Biochemist: The starting design is a nanobody against 4a-hydroxytetrahydrobiopterin dehydratase from a flowering plant.

The target sequence is: MDDLLTKKCVPCNSKDLRPMTEEAASKLIPKVDGWSLVNEGGTLKLKRSWKVKSFTKGLELFQLVSDIAESEGHHPDLHLVGWNNVTIEIWTHAVGGLTENDFILAAKMNVLDLQHLLRKKKDG

The nanobody sequence is: EVQLVESGGGLVQPGRSLTLSCAASGFTISNDIGGWYRQAPGKQRELVAAIWRSSTRYADSVKGRFTISRDNAKNSIYLQMNSLRPEDTALYYCAADDSREGKSYWGQGTQVTVSS

This is the structural model for those sequences.
């Protein structure tokens, strides 16, 4: 079993880079807790949302994500809407879909300690 | 030669503590991703704890009992294991990134056995 955390993203300019099938992507989803596999207009993406404590806490979340993304050389889409709703989408623009790079980035993002930025999810 | 070397494993009774160390030689551990993994007989290797700069993440089974840390001055990553249980018995591996090369390296593992 390979662990995504020990892998490095490869440059997106490789001619051999191909988007994953939905079946292949589904096998990797269990390795990236909290991320959903979505199909938007034929494009497979990893998607995850958070509700942050404030607009500025959303920007802090983005800074932490930015640091990982720059270290990997692979970058997600960052959305902050309605002042406290953060959505991050990870996909490989060069191929119009998902590659292993997207899962590597998601796994590394899961190491981030975000709890102090987030509004509590309460059912009571 | 480039390598990571784990140490600190052993046989201990339930409820006791161990500290695992992972020292890098031939390269400098980055402040980016690092981690401890374990593999019990007949099971797949699993993440125990990960560290990225000041952020840490733990497997649910070890939260509150284990603590990962990194000491750049000693070029090492540590795993403090408290309140050990028989189910923690496994071969423990560390993995760390080279600060210059963007490569990840694995150690050879250190055995932890928790038994009466």
């Amino acid at each position: 079993m390979d662990d995504l955390l020990t892998k490095k993203c490869v440059p997106c300019n490789s001619k051999d880079l191909r988007p994953m099938t939905e079946e292949a992507a589904s096998k990797l989803i269990p390795k990236v807790d909290g991320w959903s596999l979505v199909n938007e207009g034929g494009t497979l993406k990893l998607k995850r949302s958070w509700k942050v404590k404030s607009f500025t806490k959303g920007l802090e979340l983005f800074q932490l994500v930015s640091d990982i993304a720059e270290s990997e050389g692979h970058h997600p889409d960052l959305h902050l809407v309605g002042w406290n709703n953060v959505t991050i989408e990870i996909w490989t623009h060069a191929v119009g879909g998902l590659t292993e790079n997207d899962f590597i980035l998601a796994a590394k993002m899961n190491v981030l300690d975000l709890q102090h930025l987030l509004r509590k999810k309460k059912d009571g | 030669e480039v390598q990571l070397v784990e140490s600190g494993g052993g046989l201990v009774q339930p409820g006791r503590s161990l500290t695992l160390s992972c020292a890098a030689s031939g390269f400098t551990i980055s402040n980016d991703i690092g981690g401890w993994y374990r593999q019990a007989p007949g099971k797949q290797r699993e993440l125990v704890a990960a560290i990225w700069r000041s952020s840490t993440r733990y497997a649910d089974s070890v939260k509150g009992r284990f603590t990962i840390s990194r000491d750049n001055a000693k070029n090492s990553i540590y795993l403090q294991m408290n309140s050990l249980r028989p189910e923690d018995t496994a071969l423990y591996y560390c993995a760390a990134d080279d600060s210059r090369e963007g490569k990840s390296y694995w150690g050879q593992g250190t055995q932890v056995t928790v038994s009466s």

How does it sit on the target?

Structural biologist: Every structure and outcome here is computed rather than measured. Numbering runs sequentially along each chain, not by an antibody scheme.

The binder's CDR2 lies against a largely helical patch. Its W52 rests on target D67, I68 and L112, while its R53 and R57 form salt bridges with target D67 and D33, respectively. In CDR1, I33 touches target L5, K108 and V111. The target's N-terminal loop meets the framework and CDR3, with binder Y37, S104 and W106 gathered around target T6.

Biochemist: With S104T in CDR3, would the binder hold the target more firmly?

Structural biologist: No, it is predicted to hold far less firmly. Binder S104 sits against target T6 and hydrogen-bonds to its backbone. Threonine keeps the hydroxyl but adds a methyl group, which may be awkward here. The mutant has no reliable placement, so its contacts cannot confirm that.

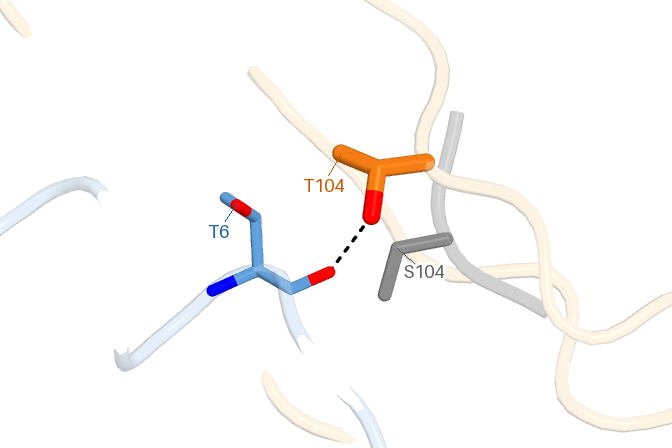
S104T beside target T6, with the old side chain in gray, the new one in orange and target residues in blue. Dashes in these pictures mark polar contacts in a single prediction; the description keeps to bonds found in a majority of the models.

Biochemist: What does I51V in CDR2 do to binding strength?

Structural biologist: Predicted binding strength decreases. Binder I51 only grazes target V111, yet with valine the complex cannot be modelled confidently. So faint a contact hardly explains the loss; perhaps isoleucine supports the shape of CDR2.

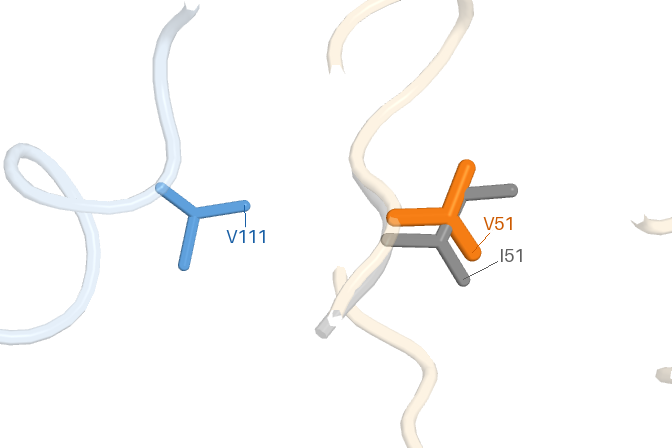
The I51V substitution, shown with target V111.

Biochemist: Consider S99N in CDR3. Does it raise, lower or preserve binding?

Structural biologist: It raises predicted binding, and this mutant becomes the parent sequence, on which further substitutions are made. Binder S99 has no lasting contact, whereas the longer asparagine hydrogen-bonds to target K8.

The interface also shifts elsewhere. Binder D97 gains a salt bridge with target K108, and binder W52 reaches target L64. Meanwhile, binder D32 loses its hydrogen bond to target S71, and binder I33 leaves target L5 and V111. The benefit may reflect this resettling as well as the new amide.

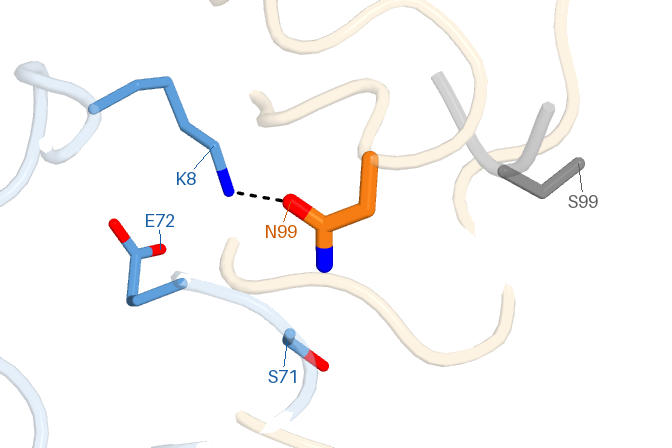
S99N with target K8, S71 and E72, the old binder superimposed on the new pose.

Biochemist: With N99 in place, would I51V bind any differently from the parent sequence?

Structural biologist: Yes, far more weakly, by prediction. Again a marginal contact with target V111 gives way to an uncertain pose. Seeing this in both backgrounds suggests that I51 has a structural role within the binder.

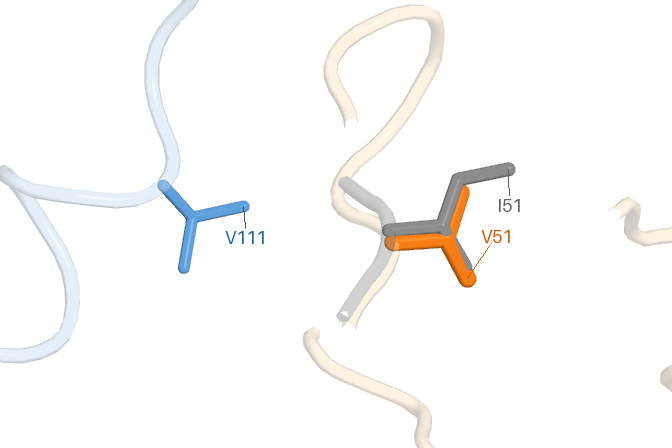
I51V in the N99 background, with target V111.

Biochemist: Is A50G in CDR2 affinity-enhancing, affinity-reducing or neutral?

Structural biologist: It is predicted to be strongly affinity-reducing. The methyl group of binder A50 lies against target V111, and the glycine mutant finds no convincing binding position. Glycine removes that small hydrophobic contact and loosens the backbone, and either could be costly.

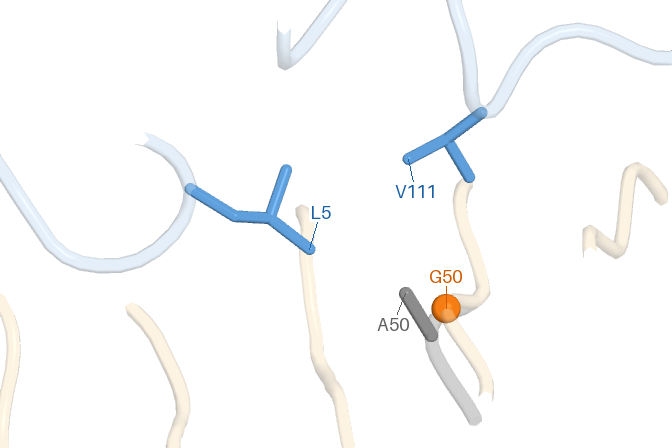
A50G, shown with target L5 and V111.

Biochemist: Does I33M in CDR1 make the association less stable?

Structural biologist: No, the modelled association becomes more stable, and M33 joins N99 in the parent sequence. At this point binder I33 contacts only target K108. Methionine keeps that contact and also reaches target V111. Its longer, unbranched chain probably spans the valine and the lysine's hydrocarbon stem more easily.

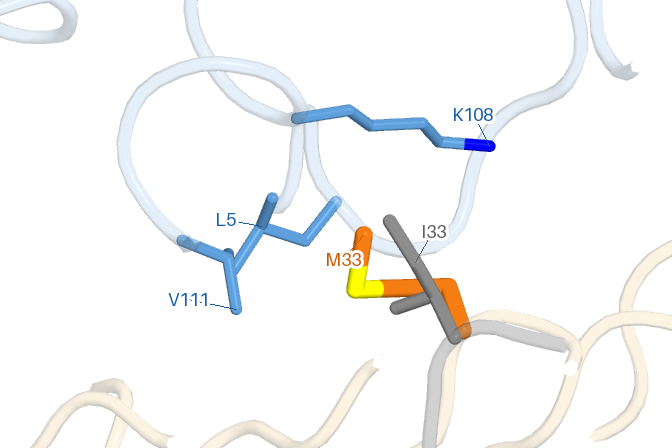
I33M among target L5, K108 and V111.

Biochemist: With W52F in CDR2 and G102N in CDR3 together, would the binder hold on more firmly?

Structural biologist: Yes, the predicted hold is firmer, and both are carried forward. Binder F52 covers target D67, I68 and L112 as tryptophan does, so the smaller ring seems sufficient. Binder G102 scarcely meets target K8, whereas N102 leans on it and hydrogen-bonds to the backbone of target C9. Those contacts are a plausible source of the gain, but neither substitution appears alone, so the credit belongs to the pair.

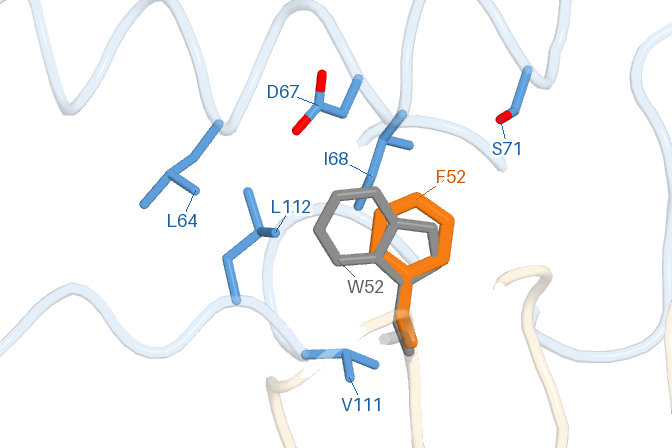
W52F with target L64, D67, I68, S71, V111 and L112.

Biochemist: How does D97M in CDR3 affect binding strength?

Structural biologist: Computed binding strength falls sharply. Binder D97 touches target K8 and pairs with target K108, though it also lies near the like charge of target E72. Methionine removes that repulsion and lies along target T6, K7 and K8, but gives up the salt bridge. Binder F52 also loses target L112. The charge pair appears to be worth more than the added packing.

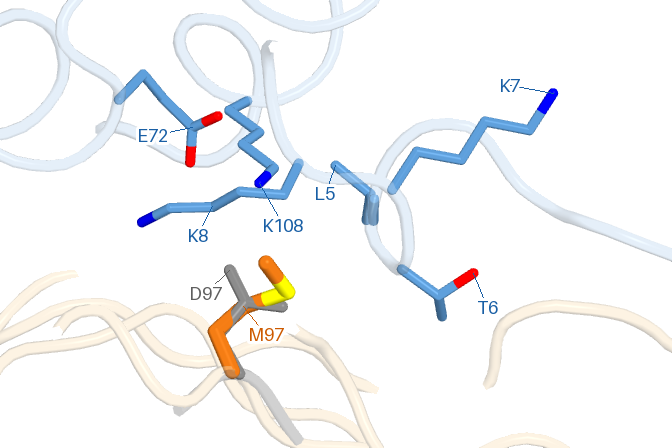
D97M with target L5, T6, K7, K8, E72 and K108.

Biochemist: Take F52L in CDR2. Does binding rise, fall or stay level?

Structural biologist: It falls in the prediction. Leucine keeps target I68 and picks up V111, but lets go of D67 and L112. Binder R45 also gains a contact with target M1. A flat aromatic ring probably covers this patch better than a shorter, branched side chain.

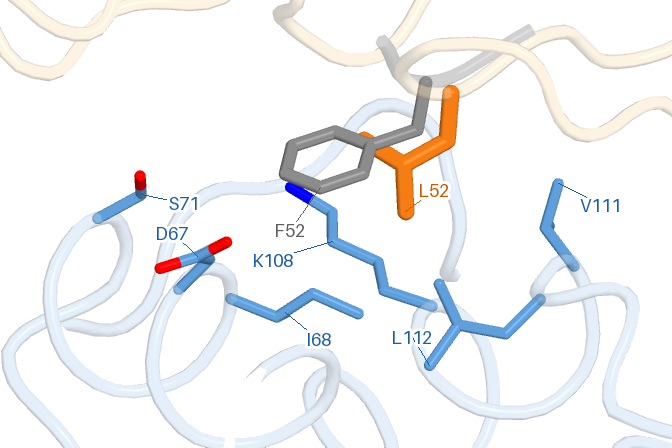
F52L with target D67, I68, S71, K108, V111 and L112.

Biochemist: Would S55N in CDR2 leave binding any different from that of the parent sequence?

Structural biologist: No, essentially no difference is predicted, so S55 stays. Both residues rest on target L112 and hydrogen-bond to the backbone of target D113. Nearby, binder F52 trades target L112 for S71. Either small polar residue seems able to do the job.

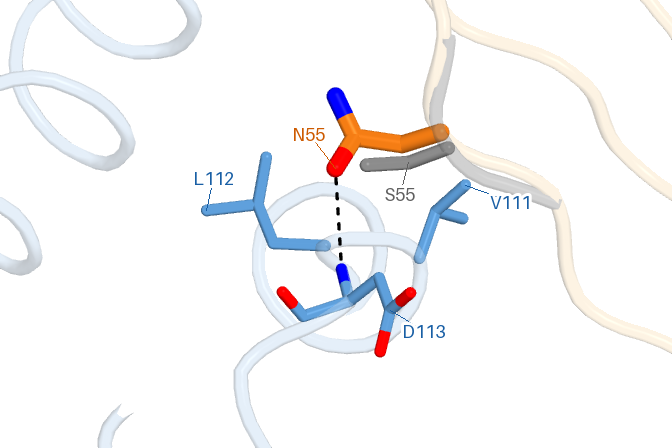
S55N beside target V111, L112 and D113.

Biochemist: How would you categorise the effect of S104T on affinity in the current parent sequence?

Structural biologist: Affinity-reducing, as modelled. Binder T104 contacts target T6 and bonds to its backbone just as serine does, so the contacts do not explain the drop. The direction does agree with the same substitution in the starting design.

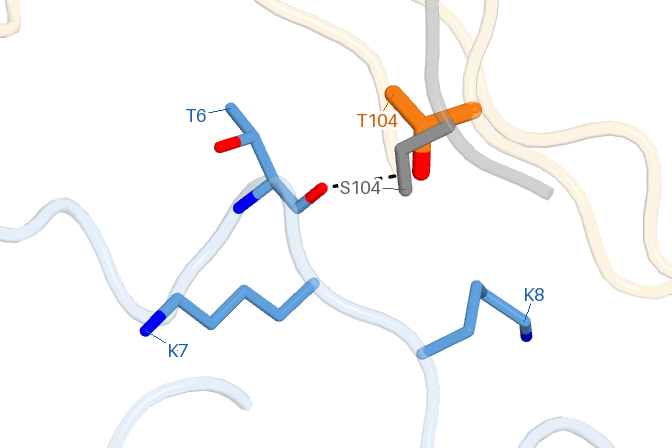
S104T alongside target T6, K7 and K8.

Biochemist: Does R57I in CDR2 make the complex less stable?

Structural biologist: Yes, it is expected to be less stable. Binder R57 lies across target N110 and V111 and hydrogen-bonds to the N110 backbone. Isoleucine keeps only the V111 contact. This site seems to need reach and a polar tip as well as hydrocarbon.

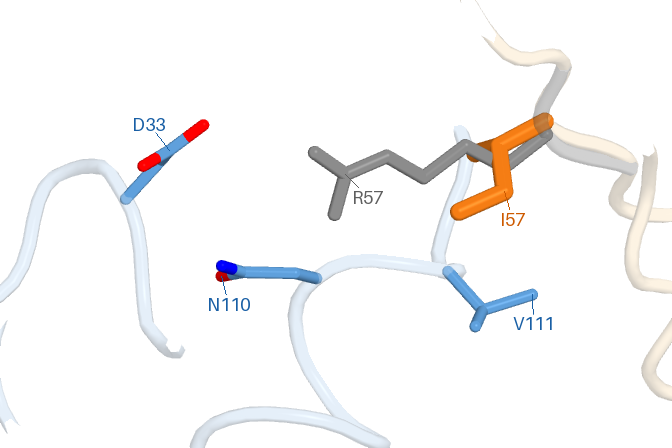
R57I with target D33, N110 and V111.

Biochemist: Would K103R in CDR3 give the binder a firmer grip?

Structural biologist: No, the predicted grip is about the same, and K103 remains. Lysine and arginine both merely brush target K8. With the charge conserved and so little contact, the target probably has little way to distinguish them.

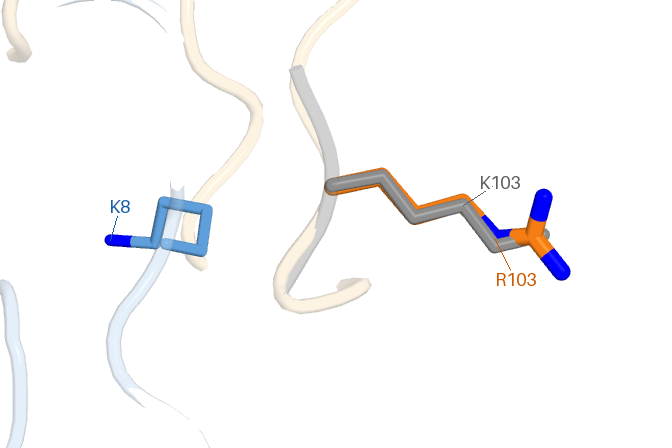
K103R, shown with target K8.

Biochemist: What is the impact of S104Y in CDR3 on binding strength?

Structural biologist: Modelled binding strength decreases. Tyrosine touches target T6 and K8, but the backbone hydrogen bond moves from target T6 to L5. Binder D97 loses its salt bridge with target K108, and binder N102 its bond to target C9. The bulky ring may displace CDR3. Together with threonine, it suggests that this position has little tolerance for anything larger than serine.

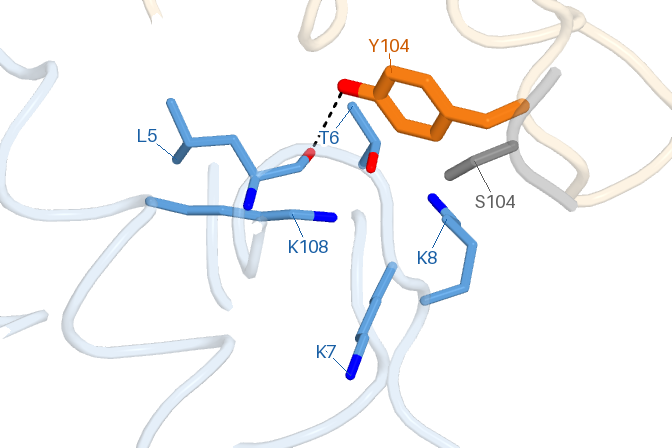
S104Y with target L5, T6, K7, K8 and K108.

Biochemist: Consider R57K in CDR2 together with D97F in CDR3. Do they raise, lower or preserve binding?

Structural biologist: They lower predicted binding greatly. Binder K57 keeps target V111 but loses N110, and binder F97 keeps target K8 but cannot pair with K108. Binder N99 and N102 also lose their hydrogen bonds to target K8 and C9, although binder D32 regains its bond to target S71. The losses echo R57I and D97M, but the share of each substitution cannot be separated.

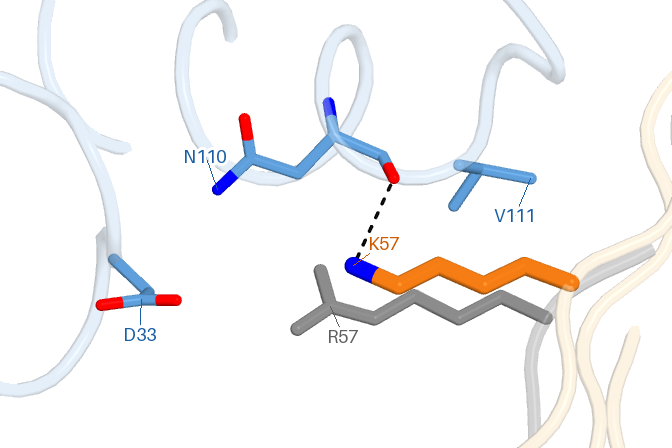
R57K with target D33, N110 and V111.

Biochemist: Would F52T in CDR2 plus N102V in CDR3 bind any differently from the parent sequence?

Structural biologist: Yes, much more weakly according to the prediction, which offers no trustworthy pose. Threonine lacks the ring that covers target D67, I68 and L112, and valine has no amide to offer near target K8 and C9. Either change, or both, could be responsible.

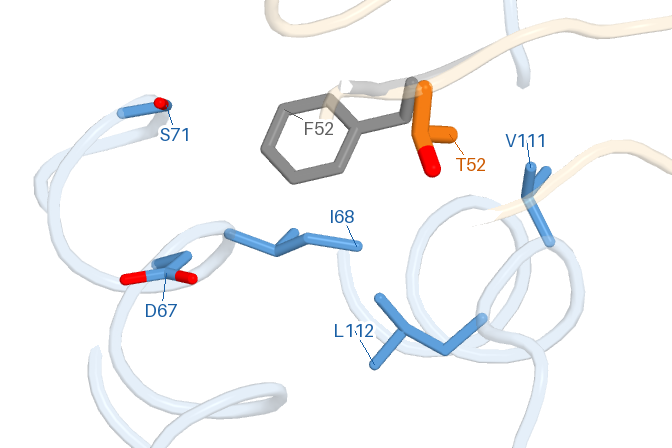
F52T with target D67, I68, S71, V111 and L112, the mutant superimposed on the parent's pose.

Biochemist: Would you class D32K in CDR1 as enhancing affinity, reducing it or neutral?

Structural biologist: It reduces predicted affinity by a wide margin. Binder D32 only skims target S71, lysine finds no stable partner, and binder N102 stops packing against target K8. These small changes do not readily explain so large an effect. A positive charge may be unwelcome on a face that meets target K8 and K108, but that is an inference.

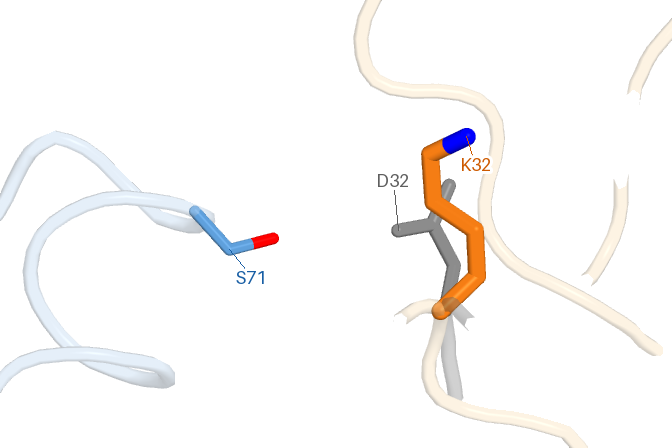
D32K, shown with target S71.

Biochemist: Which design comes out best overall?

Structural biologist: The one carrying I33M, W52F, S99N and G102N. It is predicted to bind far better than the starting design, with a confidently modelled interface.

Its sequence is: EVQLVESGGGLVQPGRSLTLSCAASGFTISNDMGGWYRQAPGKQRELVAAIFRSSTRYADSVKGRFTISRDNAKNSIYLQMNSLRPEDTALYYCAADDNRENKSYWGQGTQVTVSS

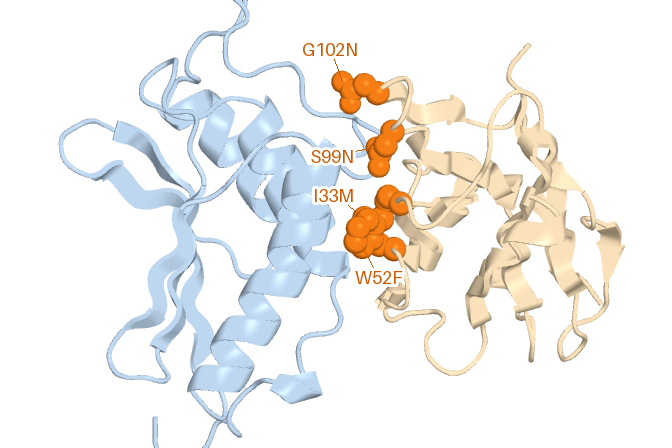
The whole final complex, with the target in pale blue, the binder in pale orange and the side chains from I33M, W52F, S99N and G102N as orange spheres.

Biochemist: What does this target want from a binder?

Structural biologist: On the helical patch, the predictions favor well-fitted hydrophobic side chains: an aromatic ring at binder position 52 over target I68 and L112, a flexible methionine at 33 across target K108 and V111, and alanine at 50 against target V111. Polar contacts surround them, with binder R53 paired to target D67, binder D97 to target K108, and binder R57 bonded to the backbone of target N110. Serine or asparagine at binder 55 suits the backbone of target D113.

Along the N-terminal loop, they favor asparagines at binder 99 and 102 for target K8 and C9, although N102 is supported only in combination with F52. A small serine at binder 104 suits target T6, while framework Y37, L47 and W106 supply packing around target L5 and T6.

The predictions argue against enlarging binder S104, replacing D97 or R57 with hydrophobic residues, removing the ring at 52, or trimming A50. They also disfavor shortening binder I51 and reversing the charge of D32, so a residue that hardly touches the target is not necessarily free to change.